Designing a nanobody against a Lactobacillus bacteriocin immunity protein

The target is a bacteriocin immunity protein from Lactobacillus: MIISSPAKQLNSKLSSQEQEARQNGYLFAQLVRLYHTFDGRPGNEYSKLQDAIACVLDKIDQNDHPYAYTNKLVMFIEARHALRGLYLSPDQNKLLIDLRENTKRTNLNYVYLSAIDATSQFK

The starting nanobody, numbered sequentially rather than by an antibody scheme: QVQLQESGGGLVQPGGSLRLSCAASGSVFSSGLMGWYRQPPGKQREWVATINKKGDSAYADSVKGRFAISRDNAKNTVYLQMNDLKPEDTAVYYCNARRGWDESWGQGTQVTVSS

Structure prediction before any mutation:
């Protein structure tokens, strides 16, 4: 038999590549939601957060260490909360917890370039 | 720089459909995020949908299940298919493109949903 049934393969098993693509789509959607929780907020600090999120969204689109950059982004936002008094709503905290749990096993050595709260690290 | 031009707006009855197009030109389009925002009369501009080059998408809750964003990278064009339109969808719709720190907006296209 030369051809297997594609429907049975799709229904019962996903390849590791397909599972990774679905997880990357999840990260994308959660990061876009996080991005838009800062829409219309006055002040340069919130626009800097949106800029950092947009840079990580670009890394996801490029398949450039999406887990590591996302985890670094979560650490960046948490550092600004802790060090600069950034207010985070309960919904924003929930998104950050979800993102951290989905990326916590990543190796940051590939993407670490600067201080944890520096926006340049996402360029 | 990215230049954006929206089209496809118009007057439609409730329950109807429209398809918006946004043609992009410039050096950064294929690598960036593209999306749609809308500004209802007398209200602030609000996010509608976002898509990346790979086709990952996200939607505002108010339009999820009724609107679909898609992208044709060969034509440098993003689309917004709007189904089951409601009067509250009446707004000027803006295309947006973003790559990192660089952001561009279109001029907008009017969508009016009315009997």
């Amino acid at each position: 038999m030369i051809i297997s049934s594609p429907a049975k393969q799709l229904n019962s098993k996903l390849s590791s590549q397909e599972q990774e693509a679905r997880q990357n789509g999840y990260l994308f959607a959660q990061l876009v939601r996080l991005y838009h929780t800062f829409d219309g907020r006055p002040g340069n600090e919130y626009s800097k957060l949106q800029d950092a999120i947009a840079c990580v969204l670009d890394k996801i689109d490029q398949n450039d260490h999406p887990y590591a950059y996302t985890n670094k982004l979560v650490m960046f936002i948490e550092a600004r909360h802790a060090l600069r008094g950034l207010y985070l709503s309960p919904d924003q905290n929930k998104l950050l917890i979800d993102l951290r749990e989905n990326t916590k096993r990543t190796n940051l050595n590939y993407v670490y370039l600067s201080a944890i709260d520096a926006t340049s690290q996402f360029k | 720089q990215v230049q954006l031009q929206e089209s496809g707006g118009g007057l439609v009855q409730p329950g109807g459909s429209l398809r918006l197009s946004c043609a992009a030109s410039g050096s950064v389009f294929s690598s960036g995020l593209m999306g749609w925002y809308r500004q209802p009369p007398g209200k602030q501009r609000e996010w509608v949908a976002t898509i990346n080059k790979k086709g990952d998408s996200a939607y505002a809750d108010s339009v999820k299940g009724r609107f679909a964003i898609s992208r044709d990278n060969a034509k440098n064009t993003v689309y917004l298919q709007m189904n089951d339109l409601k009067p509250e969808d009446t707004a000027v719709y803006y295309c947006n493109a973003r790559r990192g720190w660089d952001e561009s907006w279109g001029q907008g296209t009017q969508v009016t949903v009315s009997s």

All structures and binding effects here are computed, not measured.

Q: Do the nanobody mutations D56L, G100M and W101Q favour or disfavour binding?

A: They are predicted to do neither, so the starting design remains the incumbent, the best so far. In CDR2, L56 rests on target G25 and F28 as the aspartate did. In CDR3, M100 loses the backbone hydrogen bond to target D58, and Q101 gives up the tryptophan's contacts with target D51, C55 and K123. A new salt bridge from binder K53 to target D61 may offset these losses.

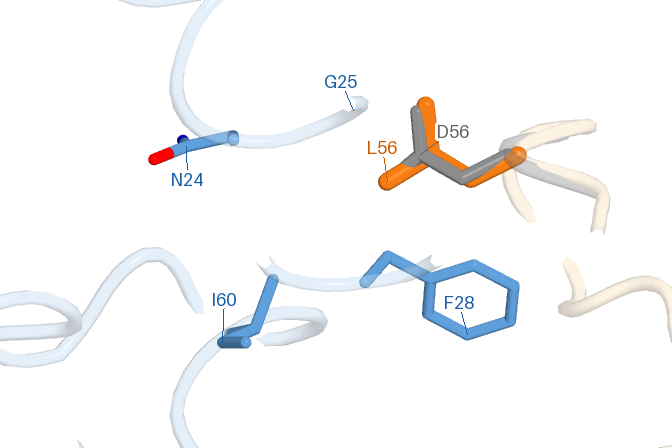
D56L beside target N24, G25, F28 and I60, with the old side chain gray, the new one orange and target residues blue. Each close-up shows one of several predicted models, with close polar atoms joined by dashes; only those that persist from model to model count as bonds in the text.

Q: What do I51F, K54T and S57A do to the interaction?

A: They loosen it greatly in the prediction, and are dropped. Binder K54 lies against target D61 and hydrogen-bonds with it and with the I60 backbone, whereas the shorter threonine only grazes D61. That lost reach may contribute. Binder positions 51 and 57, also in CDR2, have little target contact before or after.

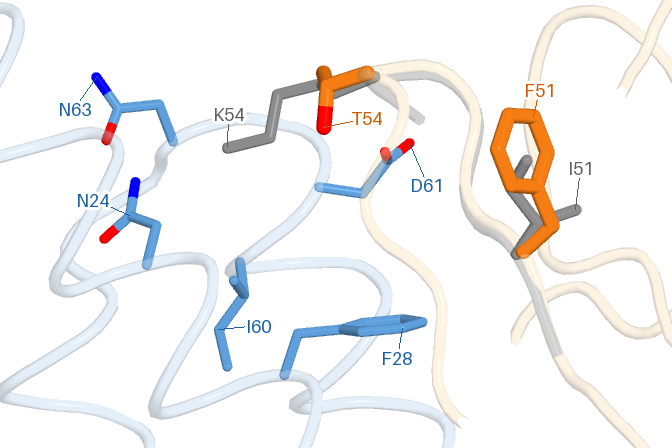
K54T and I51F with target F28, I60 and D61.

Q: What do N52H, S57I and R98L do to affinity?

A: They lower predicted affinity sharply, and the incumbent stays. In the incumbent, N52 touches target F28 and D61, while R98 in CDR3 hydrogen-bonds to target Y35 and forms a salt bridge with D51. The candidate cannot be placed reliably on the target, so its contacts cannot tell us which mutation is responsible.

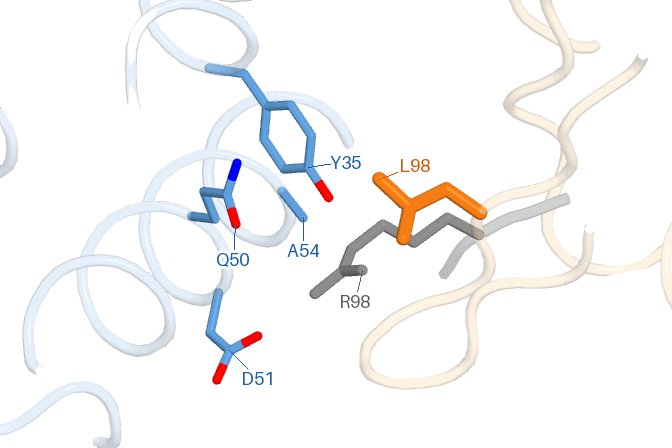
R98L with target Y35, D51 and A54.

Q: Following D56E, S57D and A58G, how does the binder compare with the incumbent?

A: It is predicted to bind worse and is set aside. E56 keeps the contacts with target G25 and F28, and D57 stays peripheral. Glycine at 58 lacks the methyl group that sat against target A29 and V32. Losing that nonpolar fit while adding negative charge nearby is a plausible cost.

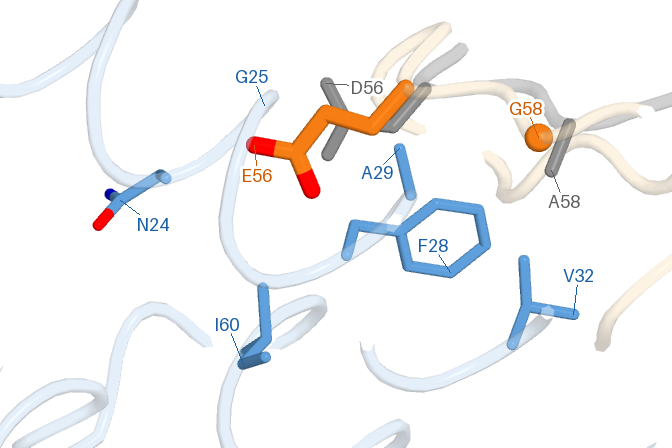
D56E and A58G with target G25, F28, A29 and V32.

Q: How does the D56F, W101I and E103H candidate compare in affinity?

A: It outperforms the incumbent in the prediction, and all three mutations carry forward. F56 keeps the aspartate's contacts with target G25 and F28 and adds N24 and I60, spanning neighbouring helices. I101 retains only target D51 among the tryptophan's partners, and position 103 has no stable contact either way. An aromatic ring suits the largely nonpolar patch at target F28, but nothing isolates its contribution.

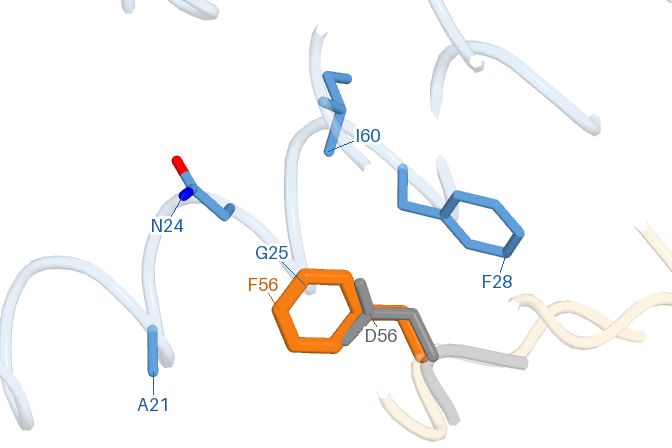
D56F with target N24, G25, F28 and I60.

Q: Are N52L, K53Y and S57Y favourable for binding?

A: No, they are predicted to be strongly unfavourable, and are discarded. L52 still touches target F28 but cannot make the asparagine's hydrogen bond to target D61. Neither tyrosine gains much contact. The nanobody shifts, pulling its L33 off target F28 and its A58 off A29, which suggests that this CDR2 no longer seats as before.

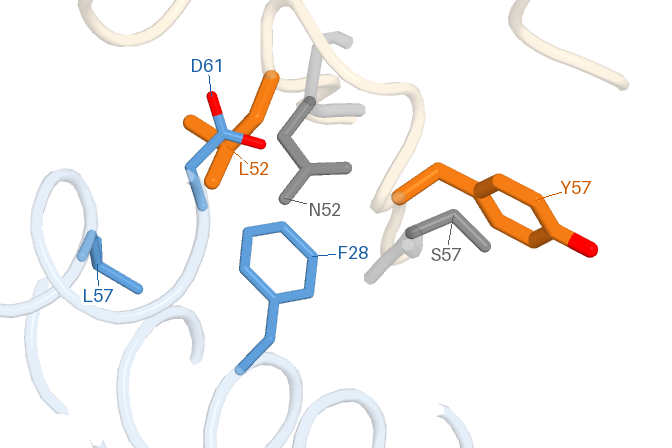
N52L and S57Y with target F28, L57 and D61.

Q: Do T50Y, I51Y and G100Y favour or disfavour binding?

A: They strongly disfavour predicted binding, so the incumbent holds. Y50 adds target H36 to the threonine's contact with V32, Y100 settles against target D58, and Y51 makes no lasting contact. Meanwhile, binder framework residue W47 loses its hydrogen bond to target H36. The large ring at 50 may disturb that pairing.

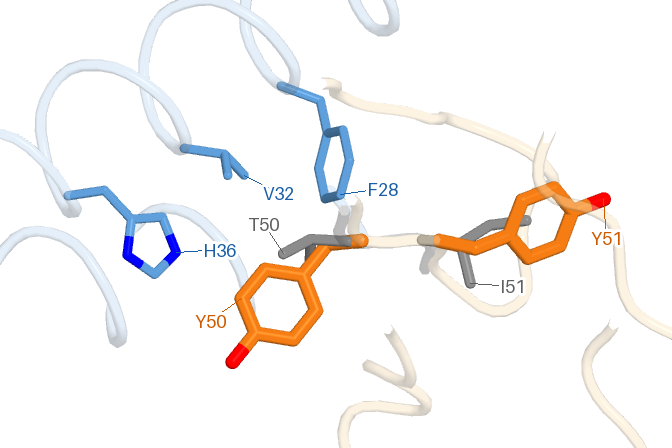
T50Y and I51Y with target F28, V32 and H36.

Q: What do S31R, T50S and R98S do to the interaction?

A: Nothing notable is predicted, and the incumbent stays. Position 31 in CDR1 remains clear of the target. S50 only brushes target V32, where the threonine sat firmly, and S98 abandons the arginine's hydrogen bond and packing with target Y35. Those contacts appear dispensable here.

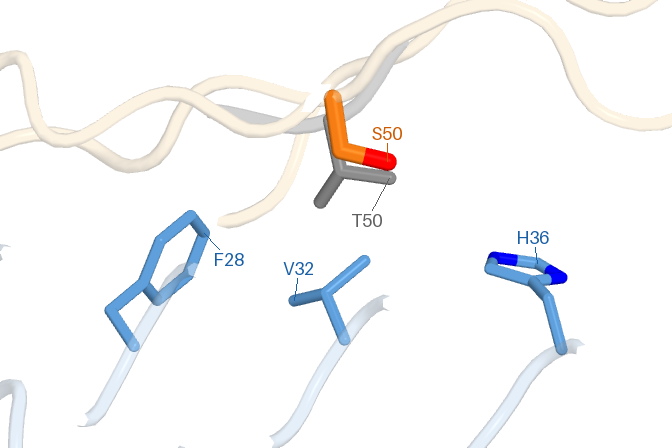
T50S with target F28, V32 and H36.

Q: What do L33P, I51W and G100R do to affinity?

A: Predicted affinity holds steady, and none is kept. P33 in CDR1 loses the leucine's contacts with target F28 and L57, and W51 finds no partner. Where glycine had little contact, R100 forms a salt bridge with target D51, touches C55 and makes a backbone hydrogen bond with Y35. Gains and losses may cancel.

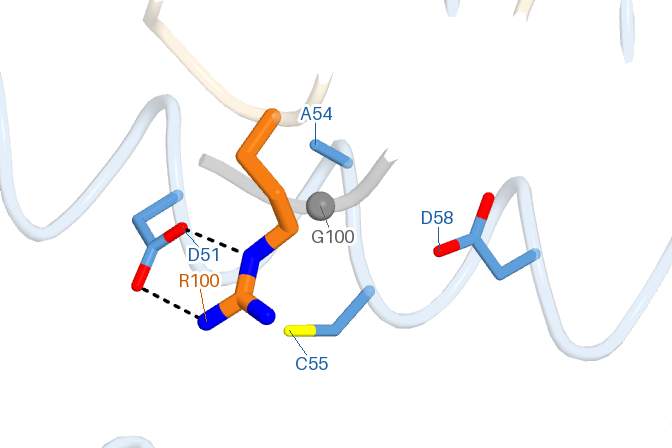
G100R with target D51, A54, C55 and D58.

Q: Following I51D, F56V and I101F, how does the binder compare?

A: It is predicted to bind much worse than the incumbent, which stays. V56 keeps only target F28 from the phenylalanine's patch, while F101 adds target C55 and K123 to its D51 contact. Binder position 51 hardly meets the target either way. A charge replacing its isoleucine could unsettle the nanobody itself, though the contacts cannot show this.

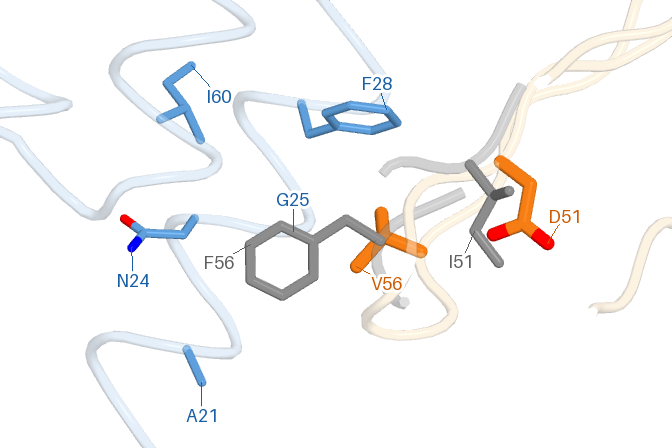
F56V and I51D with target N24, G25, F28 and I60.

Q: How does the T50Y, K54Y and I101R candidate compare in affinity?

A: It falls far short of the incumbent in the prediction and is dropped. Y54 preserves the lysine's contacts with target D61, and R101 gains a salt bridge with target D51. However, Y50 sits only loosely at target V32, and binder W47 again loses its hydrogen bond to target H36. The repetition casts suspicion on T50Y without isolating it.

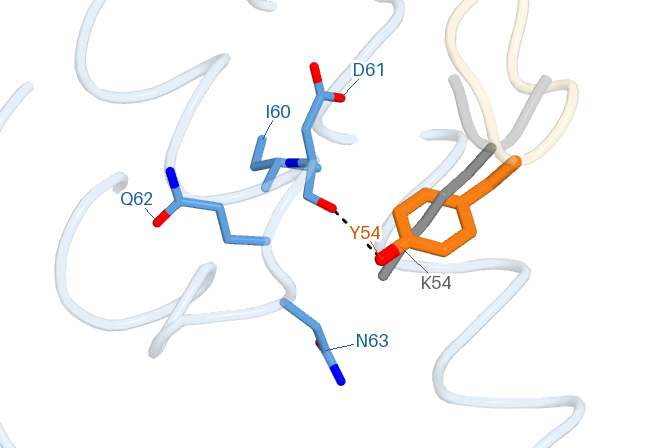
K54Y with target I60, D61, Q62 and N63.

Q: Are N52D, K54I and F56Y favourable?

A: No, they are predicted to be unfavourable, and the incumbent remains. Y56 covers the same target residues as phenylalanine. Binder D52 replaces a hydrogen bond to target D61 with a nearby like charge, and I54 loses the lysine's bond to that residue's backbone. Repulsion and missing hydrogen bonds are a reasonable explanation.

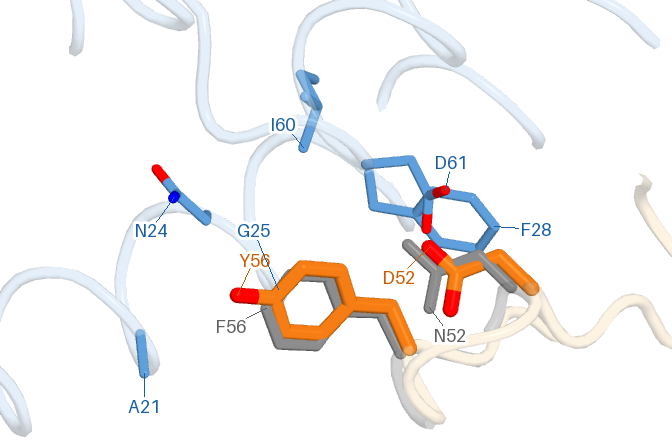
F56Y and N52D with target F28, I60 and D61.

Q: Do F56N, S57T and R98N favour or disfavour binding?

A: They do neither in the prediction, and are not adopted. N56 retains only target F28, T57 stays as peripheral as the serine, and N98 loses the hydrogen bond to target Y35. The contacts do not explain why this costs so little. Since valine at 56 loses the same partners, reduced packing alone probably does not account for the earlier drop with F56V.

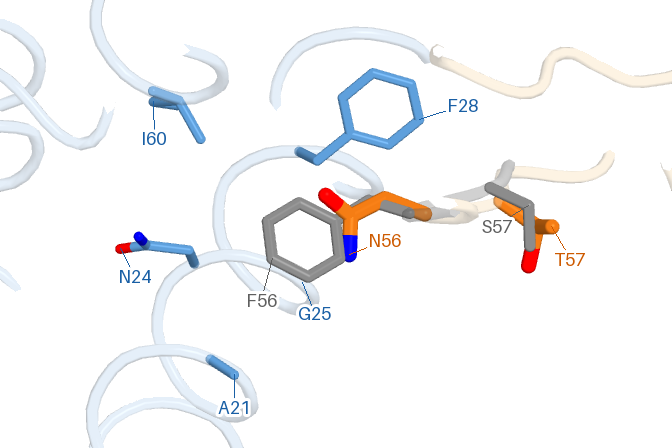
F56N and S57T with target N24, G25, F28 and I60.

Q: What do K53S, K54Q and S57T do to the interaction?

A: They are predicted to tighten it, and this candidate becomes the incumbent. Binder K53 only skimmed target D61, but S53 hydrogen-bonds to it through both side chain and backbone. Q54 bonds to the target backbone at I60 as well as D61, where the lysine bonded only to D61. T57 changes little. Neutral polar groups seem to suit this helix end, though the gain belongs to the mutations as a set.

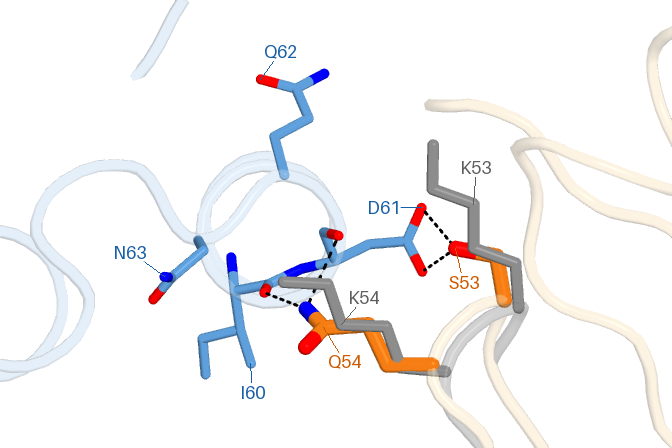
K54Q and K53S with target I60, D61, Q62 and N63.

Q: What do S31N, G32R and Q54R do to affinity?

A: Nothing meaningful is predicted, so the incumbent stays. The two CDR1 positions have little or no target contact before or after. R54 trades the glutamine's hydrogen bonds for packing against target D61 and the loop residue N63. Glutamine is apparently not the only workable choice there.

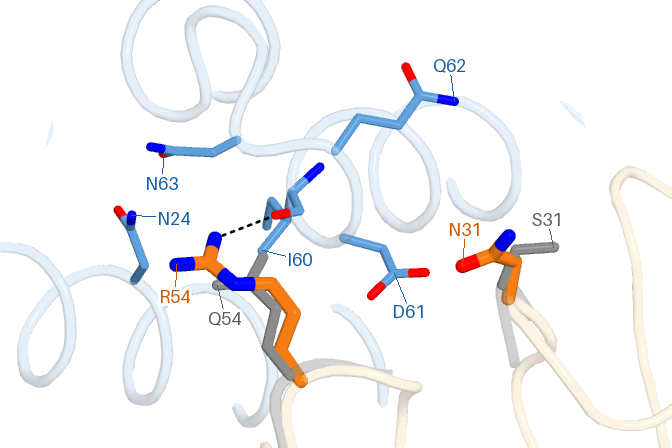
Q54R and S31N with target I60, D61 and N63.

Q: Following S31I, G32S and R98L, how does the binder compare?

A: It is predicted to bind comparably and does not replace the incumbent. I31 is out of contact, while S32 touches target D61 more firmly than glycine did. L98 gives up target Y35, but binder H103 now hydrogen-bonds to that tyrosine, perhaps compensating. R98L is therefore tolerated in this setting, despite appearing in an earlier steep drop.

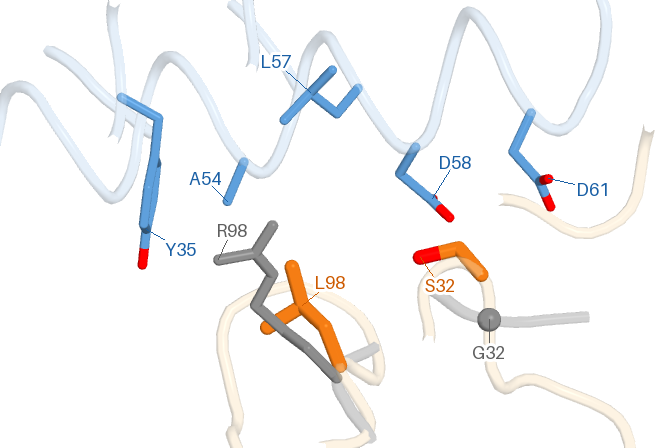
R98L and G32S with target Y35, A54, D58 and D61.

Q: How does the G32S, L33A and R98L candidate compare in affinity?

A: It closely matches the incumbent in the prediction, and the incumbent stays. S32 makes no stable contact this time, and A33 loses the leucine's packing on target F28 and L57. Binder H103 again takes over the bond to target Y35. As with proline, removing the leucine at 33 appears tolerable.

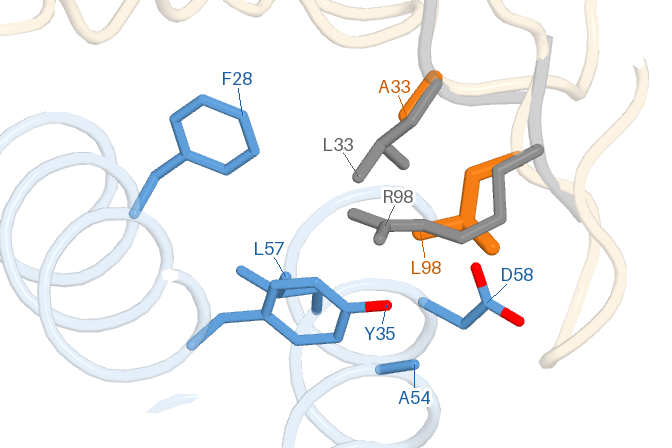
R98L and L33A with target F28, Y35, A54 and L57.

The best design overall carries K53S, K54Q, D56F, S57T, W101I and E103H. It has a confidently modelled interface and is predicted to bind better than the starting nanobody.

Its sequence is: QVQLQESGGGLVQPGGSLRLSCAASGSVFSSGLMGWYRQPPGKQREWVATINSQGFTAYADSVKGRFAISRDNAKNTVYLQMNDLKPEDTAVYYCNARRGIDHSWGQGTQVTVSS

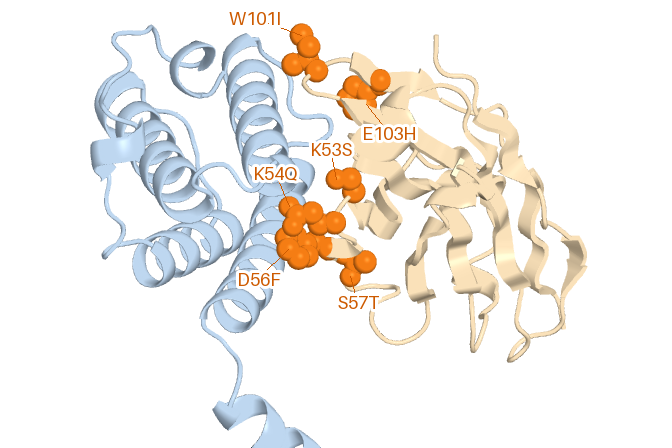
The final complex, with the target pale blue, the binder pale orange and side chains that differ from the start shown as orange spheres.

The predictions favour an interface carried mainly by CDR2 and the adjacent framework. At target I60 and D61, they favour neutral hydrogen-bonding side chains: binder N52, S53 and Q54, with arginine tolerated at 54. Along target F28, A29, V32 and H36, they favour binder W47 with its hydrogen bond intact, a small residue at 50 and alanine at 58. Phenylalanine at 56 covers the F28 patch broadly, although asparagine is tolerated. Binder positions 31 to 33 and 98 appear more forgiving, and salt bridges to target D51 bring no evident net gain.

The predictions argue against tyrosine at binder position 50, replacing N52 (including with a negative charge beside target D61) and glycine at 58. Keeping I51 is also prudent, since only the candidate with tryptophan there held level. Every mutation comes with two others, so these preferences remain inferences from combinations.